# Mutating a nanobody against a cyanobacterial DUF1344 domain

The starting design was a nanobody modelled against a DUF1344 domain-containing protein from Cyanophyceae, whose sequence here may cover only one domain.

Target: MKLKGVVKHVVMGTGAWTLETENGKIYELHESTPSEVLQQDQVVTLEGKIREDVMTLAAMGPVFEVESFTLGTRS

Starting nanobody: QVQLVESGGGLVQAGGSLRLSCAASGITVSNYAMAWYRQDPGKQRALVARILVFGYTIYDDSVKGRFTISRDNAKNTVHLQMNSLKPEDTAVYYCNAISPYGDDEYWGQGTQVTVSS

Folding the sequences together gives this model.
Amino acid sequence: MKLKGVVKHVVMGTGAWTLETENGKIYELHESTPSEVLQQDQVVTLEGKIREDVMTLAAMGPVFEVESFTLGTRS
Amino acid sequence: QVQLVESGGGLVQAGGSLRLSCAASGITVSNYAMAWYRQDPGKQRALVARILVFGYTIYDDSVKGRFTISRDNAKNTVHLQMNSLKPEDTAVYYCNAISPYGDDEYWGQGTQVTVSS
Repeated sequence: MKLKGVVKHVVMGTGAWTLETENGKIYELHESTPSEVLQQDQVVTLEGKIREDVMTLAAMGPVFEVESFTLGTRS
Repeated sequence: QVQLVESGGGLVQAGGSLRLSCAASGITVSNYAMAWYRQDPGKQRALVARILVFGYTIYDDSVKGRFTISRDNAKNTVHLQMNSLKPEDTAVYYCNAISPYGDDEYWGQGTQVTVSS
């Protein structure tokens, strides 16, 4: 599935990298996420899948595993 | 009970400005993705602007540079500042709230904006 949004590091509990999508939903980014994506306020388009079988410490929402990405520009 | 109440619509001449307000009750606006949609006669509602939970804003291309969405957490309100208005901006404008983690979605009743030439 394809998600477009903004990458945020959220310091709730132990902290987590998240994607807040343009439709208003929030996903936690899987630990395998490429480091190029892990930038505060980075606009991205991600392709990948939801990992409902993954538990995380932050519990910020469904975990999204990134398979490919495109970096955008901030507006 | 969740309620979104729009205000600030009306009749304005082209080139003028309006400020729409959305007063929320039953939710805290800082915990929701808040948006303004518009509806033209015979068309589906279309996104005009959204402000995400973490503050990032999204605009339809036709309104970029003219409209600004903002959130006032102390008053639990969301605003749409509409500048340089055009006749094409004439529509009913709706406030929308989406839960970022669940399936909750709320709509206001709408406010009419009419821009005369």

Residues were numbered sequentially along each chain, not by an antibody scheme. The nanobody sat on the target's strands mainly through CDR2 and CDR3. In CDR2, F54 lay against target K8, V10, E20 and I26, and the backbones of V53 and F54 hydrogen-bonded to target E20. CDR3 ran along target K25 and I26 and reached the loop at M60 and G61. From CDR1, A33 rested on target G24.

All structures and binding effects came from computational prediction, not measurement. Each mutant was made from the best design so far, the incumbent, and compared with it. Mutated positions always refer to the nanobody.

## CDR2 and CDR3 along the target strands

With V to L at position 53 and Y to N at position 101, predicted binding was reduced. The backbone of V53 had bonded to target E20, and Y101 had covered target I26, M60 and G61. The mutant had no reliable pose, and either mutation could have been responsible.

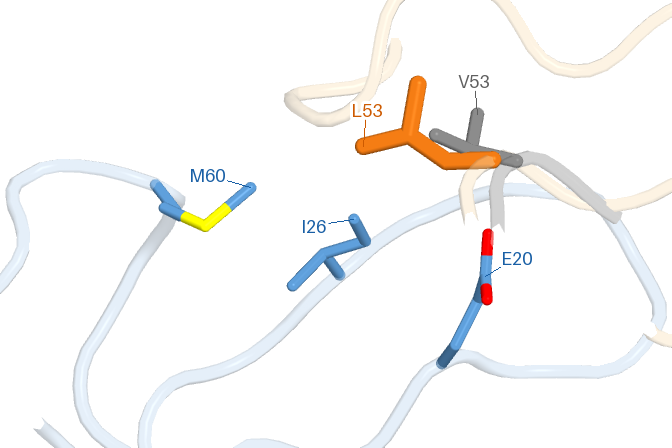
V to L at position 53 near target E20, I26 and M60, with the old side chain gray, the new one orange and target residues blue. Only one of the repeated predictions is pictured each time, with dashes for its possible hydrogen bonds; the discussion ignores those that don't recur across predictions.

Combining P to V at position 100 with D to N at position 103 gave a poorer predicted binder. P100 had rested on target I26 and shared a backbone hydrogen bond with it, whereas D103 only grazed target K25. The mutant could not be placed with confidence. Proline's ring may have held the loop in shape, although it was not tested separately.

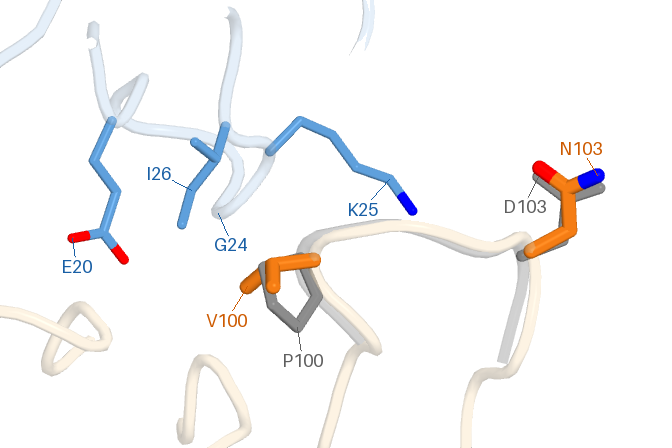
P to V at position 100 and D to N at position 103, with target E20, G24, K25 and I26.

Predicted binding was greatly improved by Y to D at position 56 together with S to D at position 99. Y56 had lain on target V6 and V43. D56 instead formed a salt bridge with target K8, despite the like charges of target E20 and D41 nearby. D99 kept the serine's backbone bond to target K25. The new ion pair was a plausible cause, though this mutant could not apportion the credit. It became the incumbent.

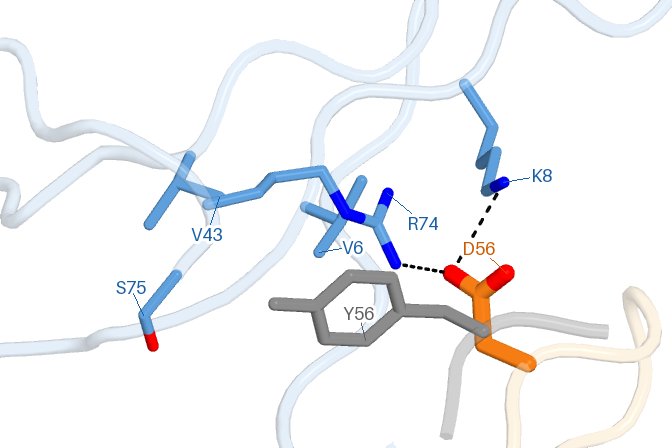
Y to D at position 56, with target V6, K8, V43, R74 and S75.

## CDR2 around target E20 and E22

For R to K at position 50 plus F to N at position 54, the predicted effect was strongly negative. R50 had bonded to the backbone of target E22 and leaned on N23, while F54 spanned target K8, V10, E20 and I26. No dependable pose emerged. Lysine has less reach than arginine and asparagine lacks a broad nonpolar face, so both were suspects.

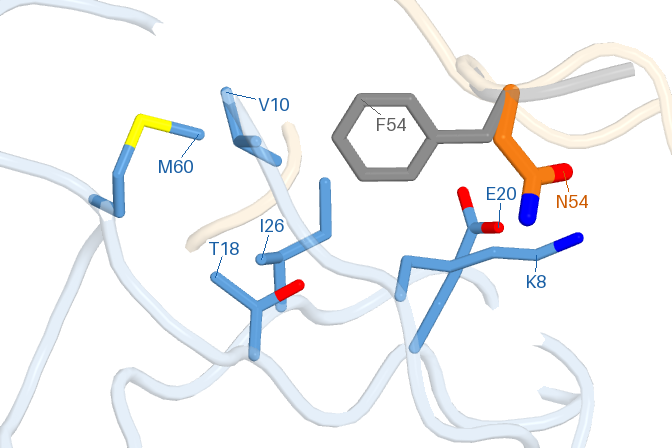
F to N at position 54, laid onto the earlier design's pose, with target K8, V10, T18, E20, I26 and M60.

On its own, L to H at position 52 was predicted to be very harmful. L52 had pressed against target E20, and with histidine the binding mode became uncertain. A flat, polar ring probably fitted less well beside the glutamate's methylene groups than a branched aliphatic side chain.

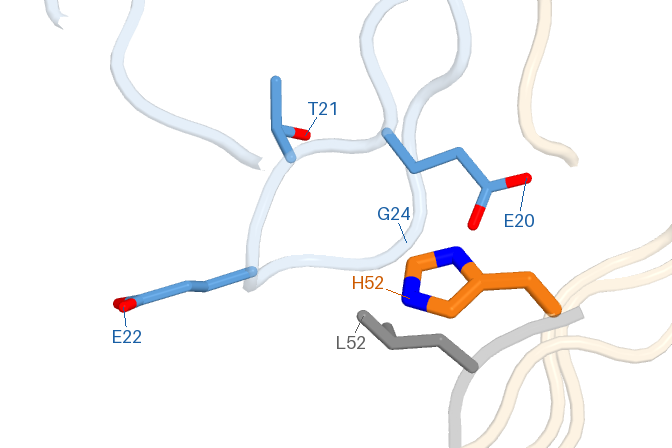
L to H at position 52, with target E20, T21, E22 and G24.

Predicted binding was much weaker with R to Q at position 50 and L to Y at position 52. These replaced the arginine that reached target E22 and N23 and the leucine on target E20. No trustworthy pose remained to show whether the lost charge or the added bulk mattered more.

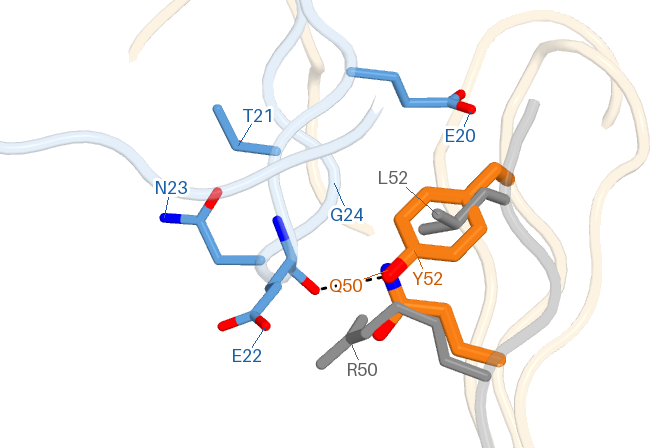
L to Y at position 52 and R to Q at position 50, with target E20, T21, E22, N23 and G24.

L to Y at position 52, now paired with I to R at position 58, made a far poorer predicted binder. Y52 spread over target E20, E22 and G24 and bonded to the backbone of E22. However, R58 found no stable partner where isoleucine had touched target E22. The pose shifted, and F54 lost its backbone bond to target E20. The tyrosine may have gained its contacts by displacing the loop.

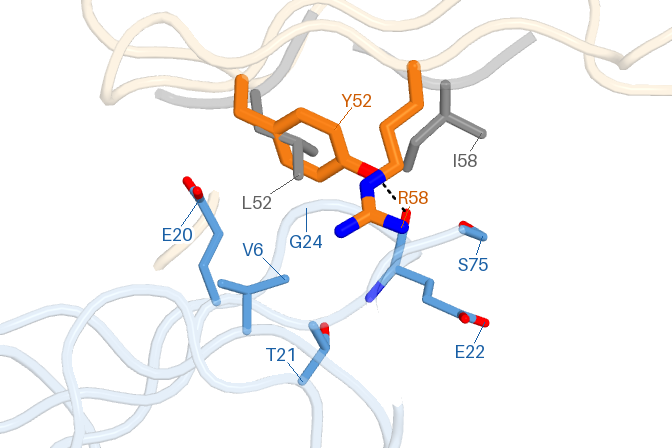
L to Y at position 52 and I to R at position 58, with target V6, E20, T21, E22, G24 and S75.

The single mutation I to Y at position 58 improved predicted binding. Like isoleucine, tyrosine lay against target E22, while R50 lost its hydrogen bond to that residue's backbone. The ring may have covered the glutamate better, but the contacts did not clearly explain the gain. Y58 was carried forward in the new incumbent.

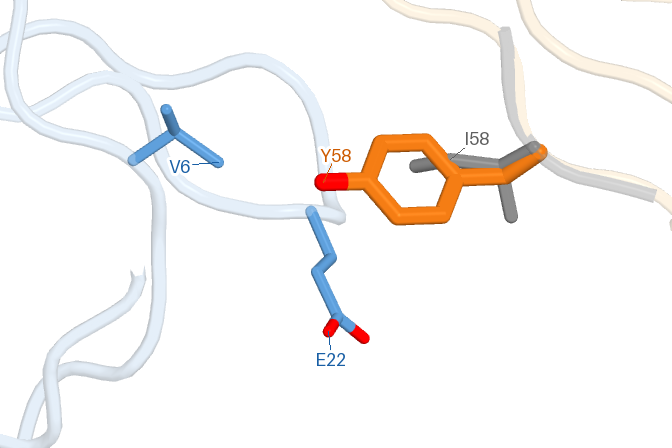
I to Y at position 58, with target V6 and E22.

## The nonpolar contacts and the CDR3 tip

Predicted binding was sharply reduced by L to H at position 52 with Y to V at position 101. In the incumbent, L52 touched target E20 and E22, and Y101 covered target I26, M60 and G61. The mutant had no convincing pose. Because H52 alone had already been damaging, little could be concluded about the valine.

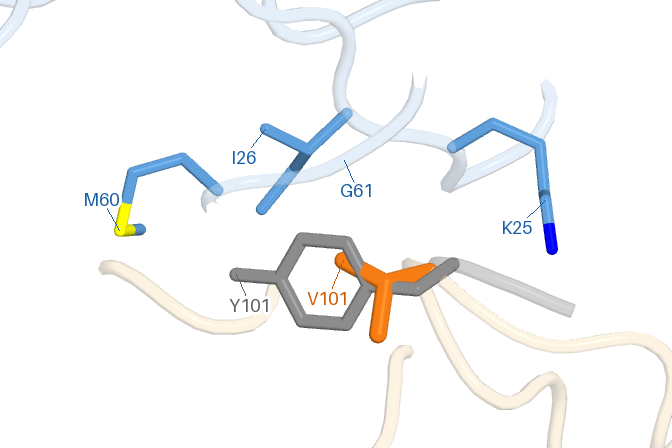
Y to V at position 101, with target K25, I26, M60 and G61.

Exchanging two neighbors, L to F at position 52 and F to L at position 54, had a large negative predicted effect. The original pair had covered target K8, V10, E20, E22 and I26, whereas the swapped pair could not be positioned reliably. The overall composition was identical, which suggested that each site needed a particular shape as well as nonpolar character.

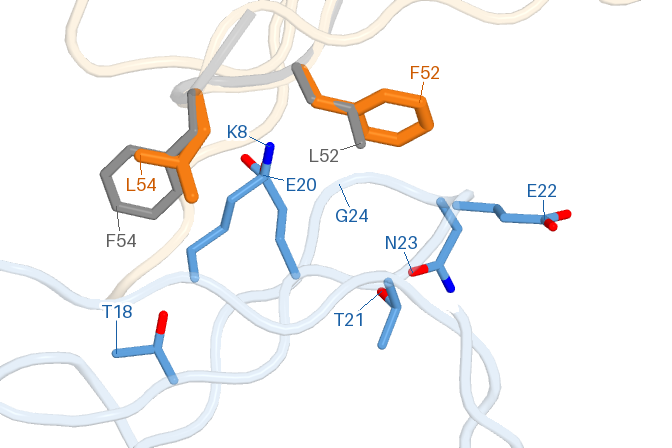
L to F at position 52 and F to L at position 54, laid onto the earlier design's pose, with target K8, T18, E20, T21, E22, N23 and G24.

F to W at position 54 with I to T at position 98 gave weaker predicted binding. W54 kept the contacts with target K8, V10 and E20, including the backbone bond, but no longer touched I26. T98, like isoleucine, only brushed target N23 and K25, and R50 regained its bond to target E22. The larger ring may have seated less well, though the threonine could also have contributed.

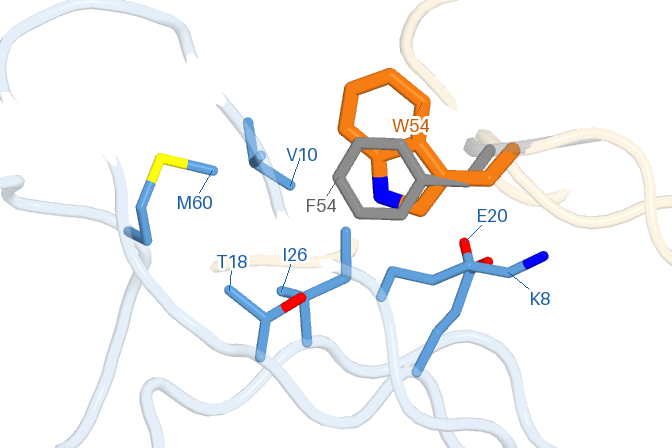
F to W at position 54, with target K8, V10, T18, E20, I26 and M60.

Y to N at position 101 with G to T at position 102 produced a better predicted binder. Where tyrosine had rested on target I26, M60 and G61, asparagine hydrogen-bonded to the backbones of I26 and M60. T102 preserved the glycine's backbone bond to target K25. A small amide plausibly suited these main-chain groups, and threonine may have stiffened the loop, but their effects were not separated. Both entered the incumbent.

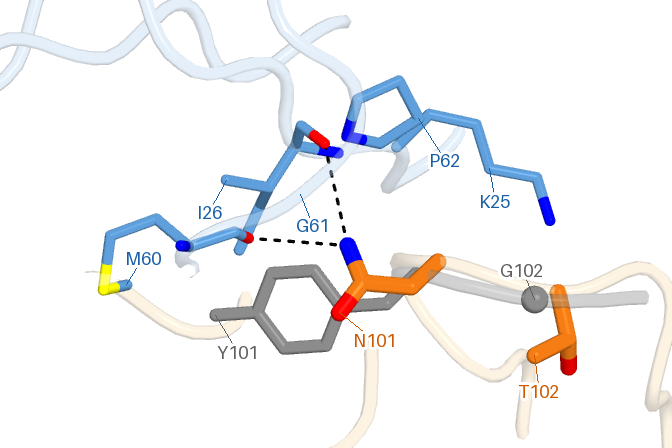
Y to N at position 101 and G to T at position 102, with target K25, I26, M60, G61 and P62.

## The patch at target V10 and I26

F to H at position 54 made predicted binding much weaker. Phenylalanine had covered target K8, V10, E20 and I26, and histidine left the pose unresolved. Aromaticity alone was evidently insufficient, probably because a smaller, polar ring was a poor partner for valine and isoleucine.

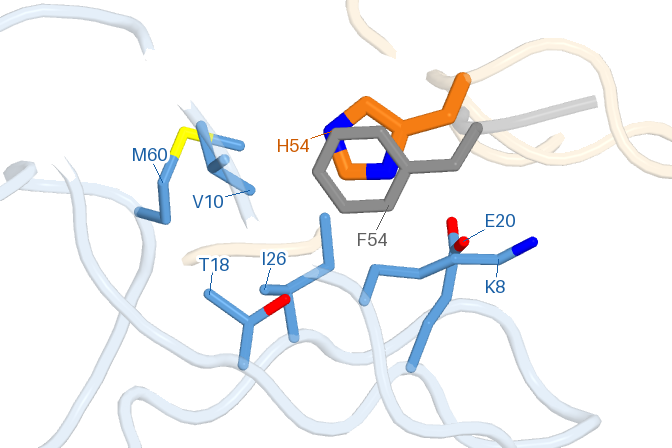
F to H at position 54, with target K8, V10, T18, E20, I26 and M60.

Together, F to L at position 54 and T to Y at position 57 were predicted to be very harmful. L54 retained the same partners as phenylalanine, but Y57 made no lasting contact, whereas the backbone of T57 had bonded to target R74. Elsewhere, L52 left target E22. D99 lost its bond to target K25, which met I98 and formed a salt bridge with D103 instead. Neither mutation could be singled out as the cause of this rearrangement.

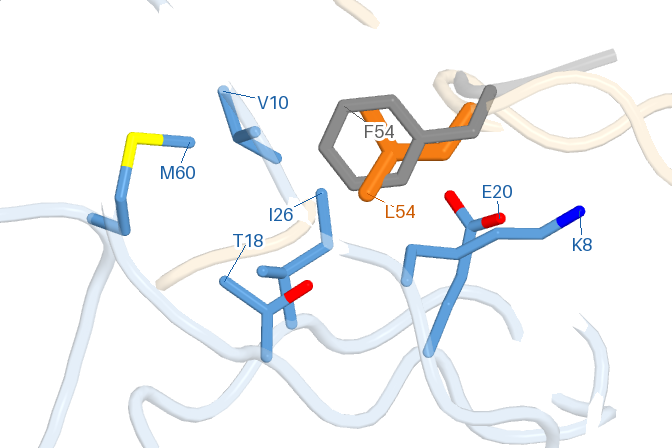
F to L at position 54, with target K8, V10, T18, E20, I26 and M60.

## The polar network and its neighbors

Lengthening an acid, D to E at position 103, greatly reduced predicted binding. Aspartate had scarcely reached target K25, while glutamate lay against it and formed a salt bridge. Meanwhile, D99 and T102 lost their backbone bonds to target K25, and N101 lost its bond to target I26. The new ion pair apparently came at the expense of a more valuable network.

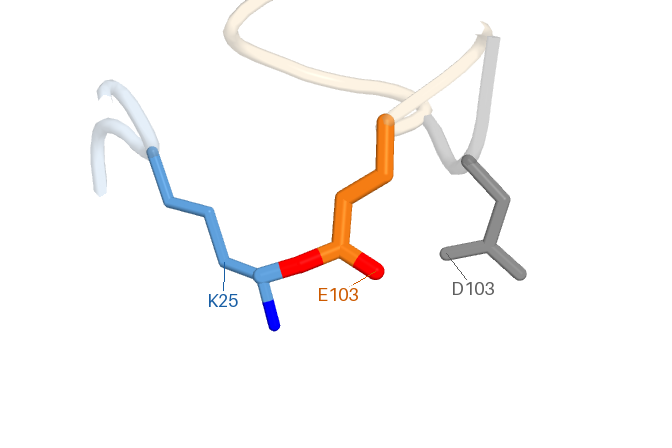
D to E at position 103, with target K25.

V to L at position 53, this time alone, yielded a far poorer predicted binder. V53 had touched target I26 while its backbone bonded to target E20, and the leucine mutant had no credible pose. The site seemed to need a compact, beta-branched residue. This mutation could also have accounted for the earlier loss when it accompanied N101.

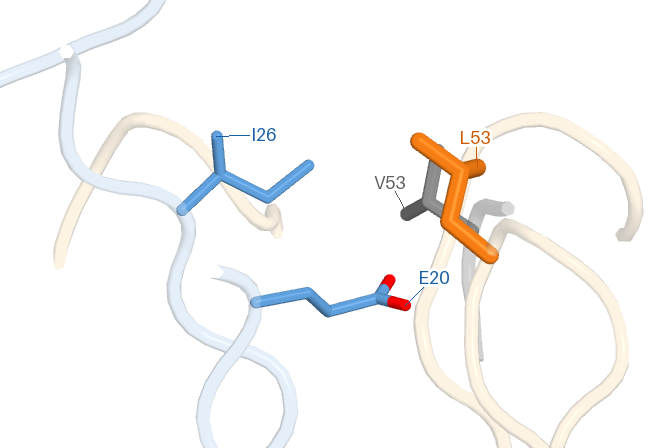
V to L at position 53, with target E20 and I26.

The predicted effect of V to E at position 53 with N to V at position 101 was strongly negative. The pose became too uncertain to assign new contacts. Glutamate would have brought a like charge close to target E20, and valine's side chain could not reproduce the asparagine's bonds to target I26 and M60. Either might have been enough.

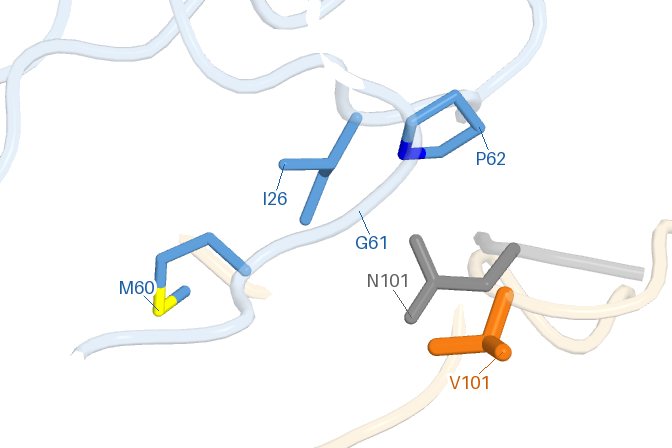
N to V at position 101, laid onto the earlier design's pose, with target I26, M60, G61 and P62.

The reversion D to Y at position 56 left predicted binding much weaker. In the incumbent, D56 formed salt bridges with target K8 and R74, and with tyrosine no well-defined pose remained. Since D99 was still present, this isolated position 56 and supported the inference that its charge pairing outweighed repulsion from target E20 and D41.

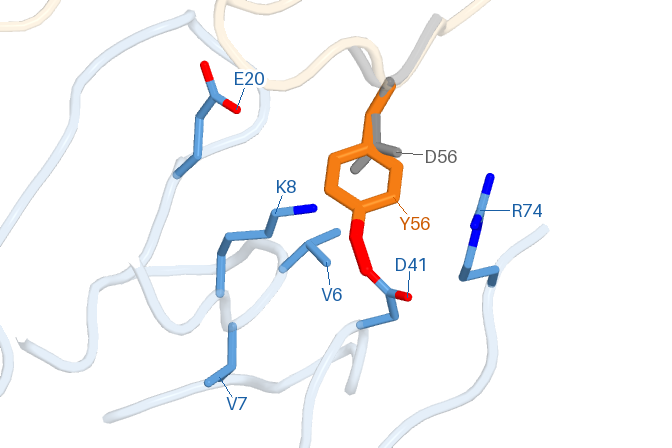
D to Y at position 56, with target V6, V7, K8, E20, D41 and R74.

## The interface as a whole

The best design overall carried D56, Y58, D99, N101 and T102. It was a far better predicted binder than the start, with a confidently modelled interface.

Final nanobody: QVQLVESGGGLVQAGGSLRLSCAASGITVSNYAMAWYRQDPGKQRALVARILVFGDTYYDDSVKGRFTISRDNAKNTVHLQMNSLKPEDTAVYYCNAIDPNTDDEYWGQGTQVTVSS

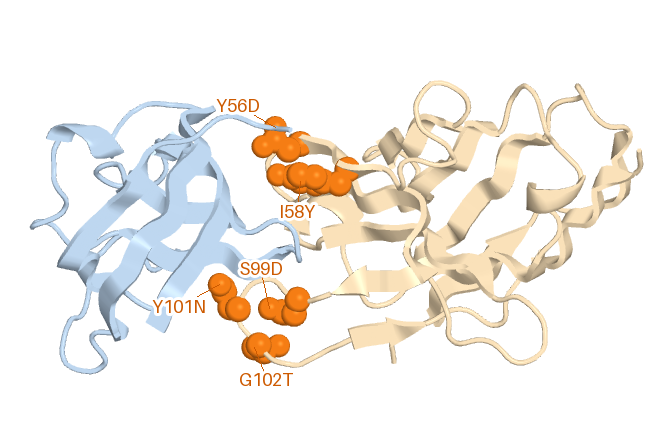
The final complex, with the target pale blue, the nanobody pale orange and side chains that differ from the start as orange spheres.

In CDR2, the predictions favored leucine at position 52 against target E20 and E22, a compact valine at 53 beside target I26, and phenylalanine at 54 across target K8, V10, E20 and I26. They also favored aspartate at 56 for target K8 and R74, and tyrosine at 58 over target E22. In CDR3, they favored hydrogen bonding along target K25, I26 and M60 through D99, P100, N101 and T102, although these residues were not tested singly.

The changes to avoid, according to the predictions, were rings at 52, longer side chains at 53, polar replacements at 54, a return to tyrosine at 56, and extra contacts that cost existing backbone hydrogen bonds, as glutamate at 103 did.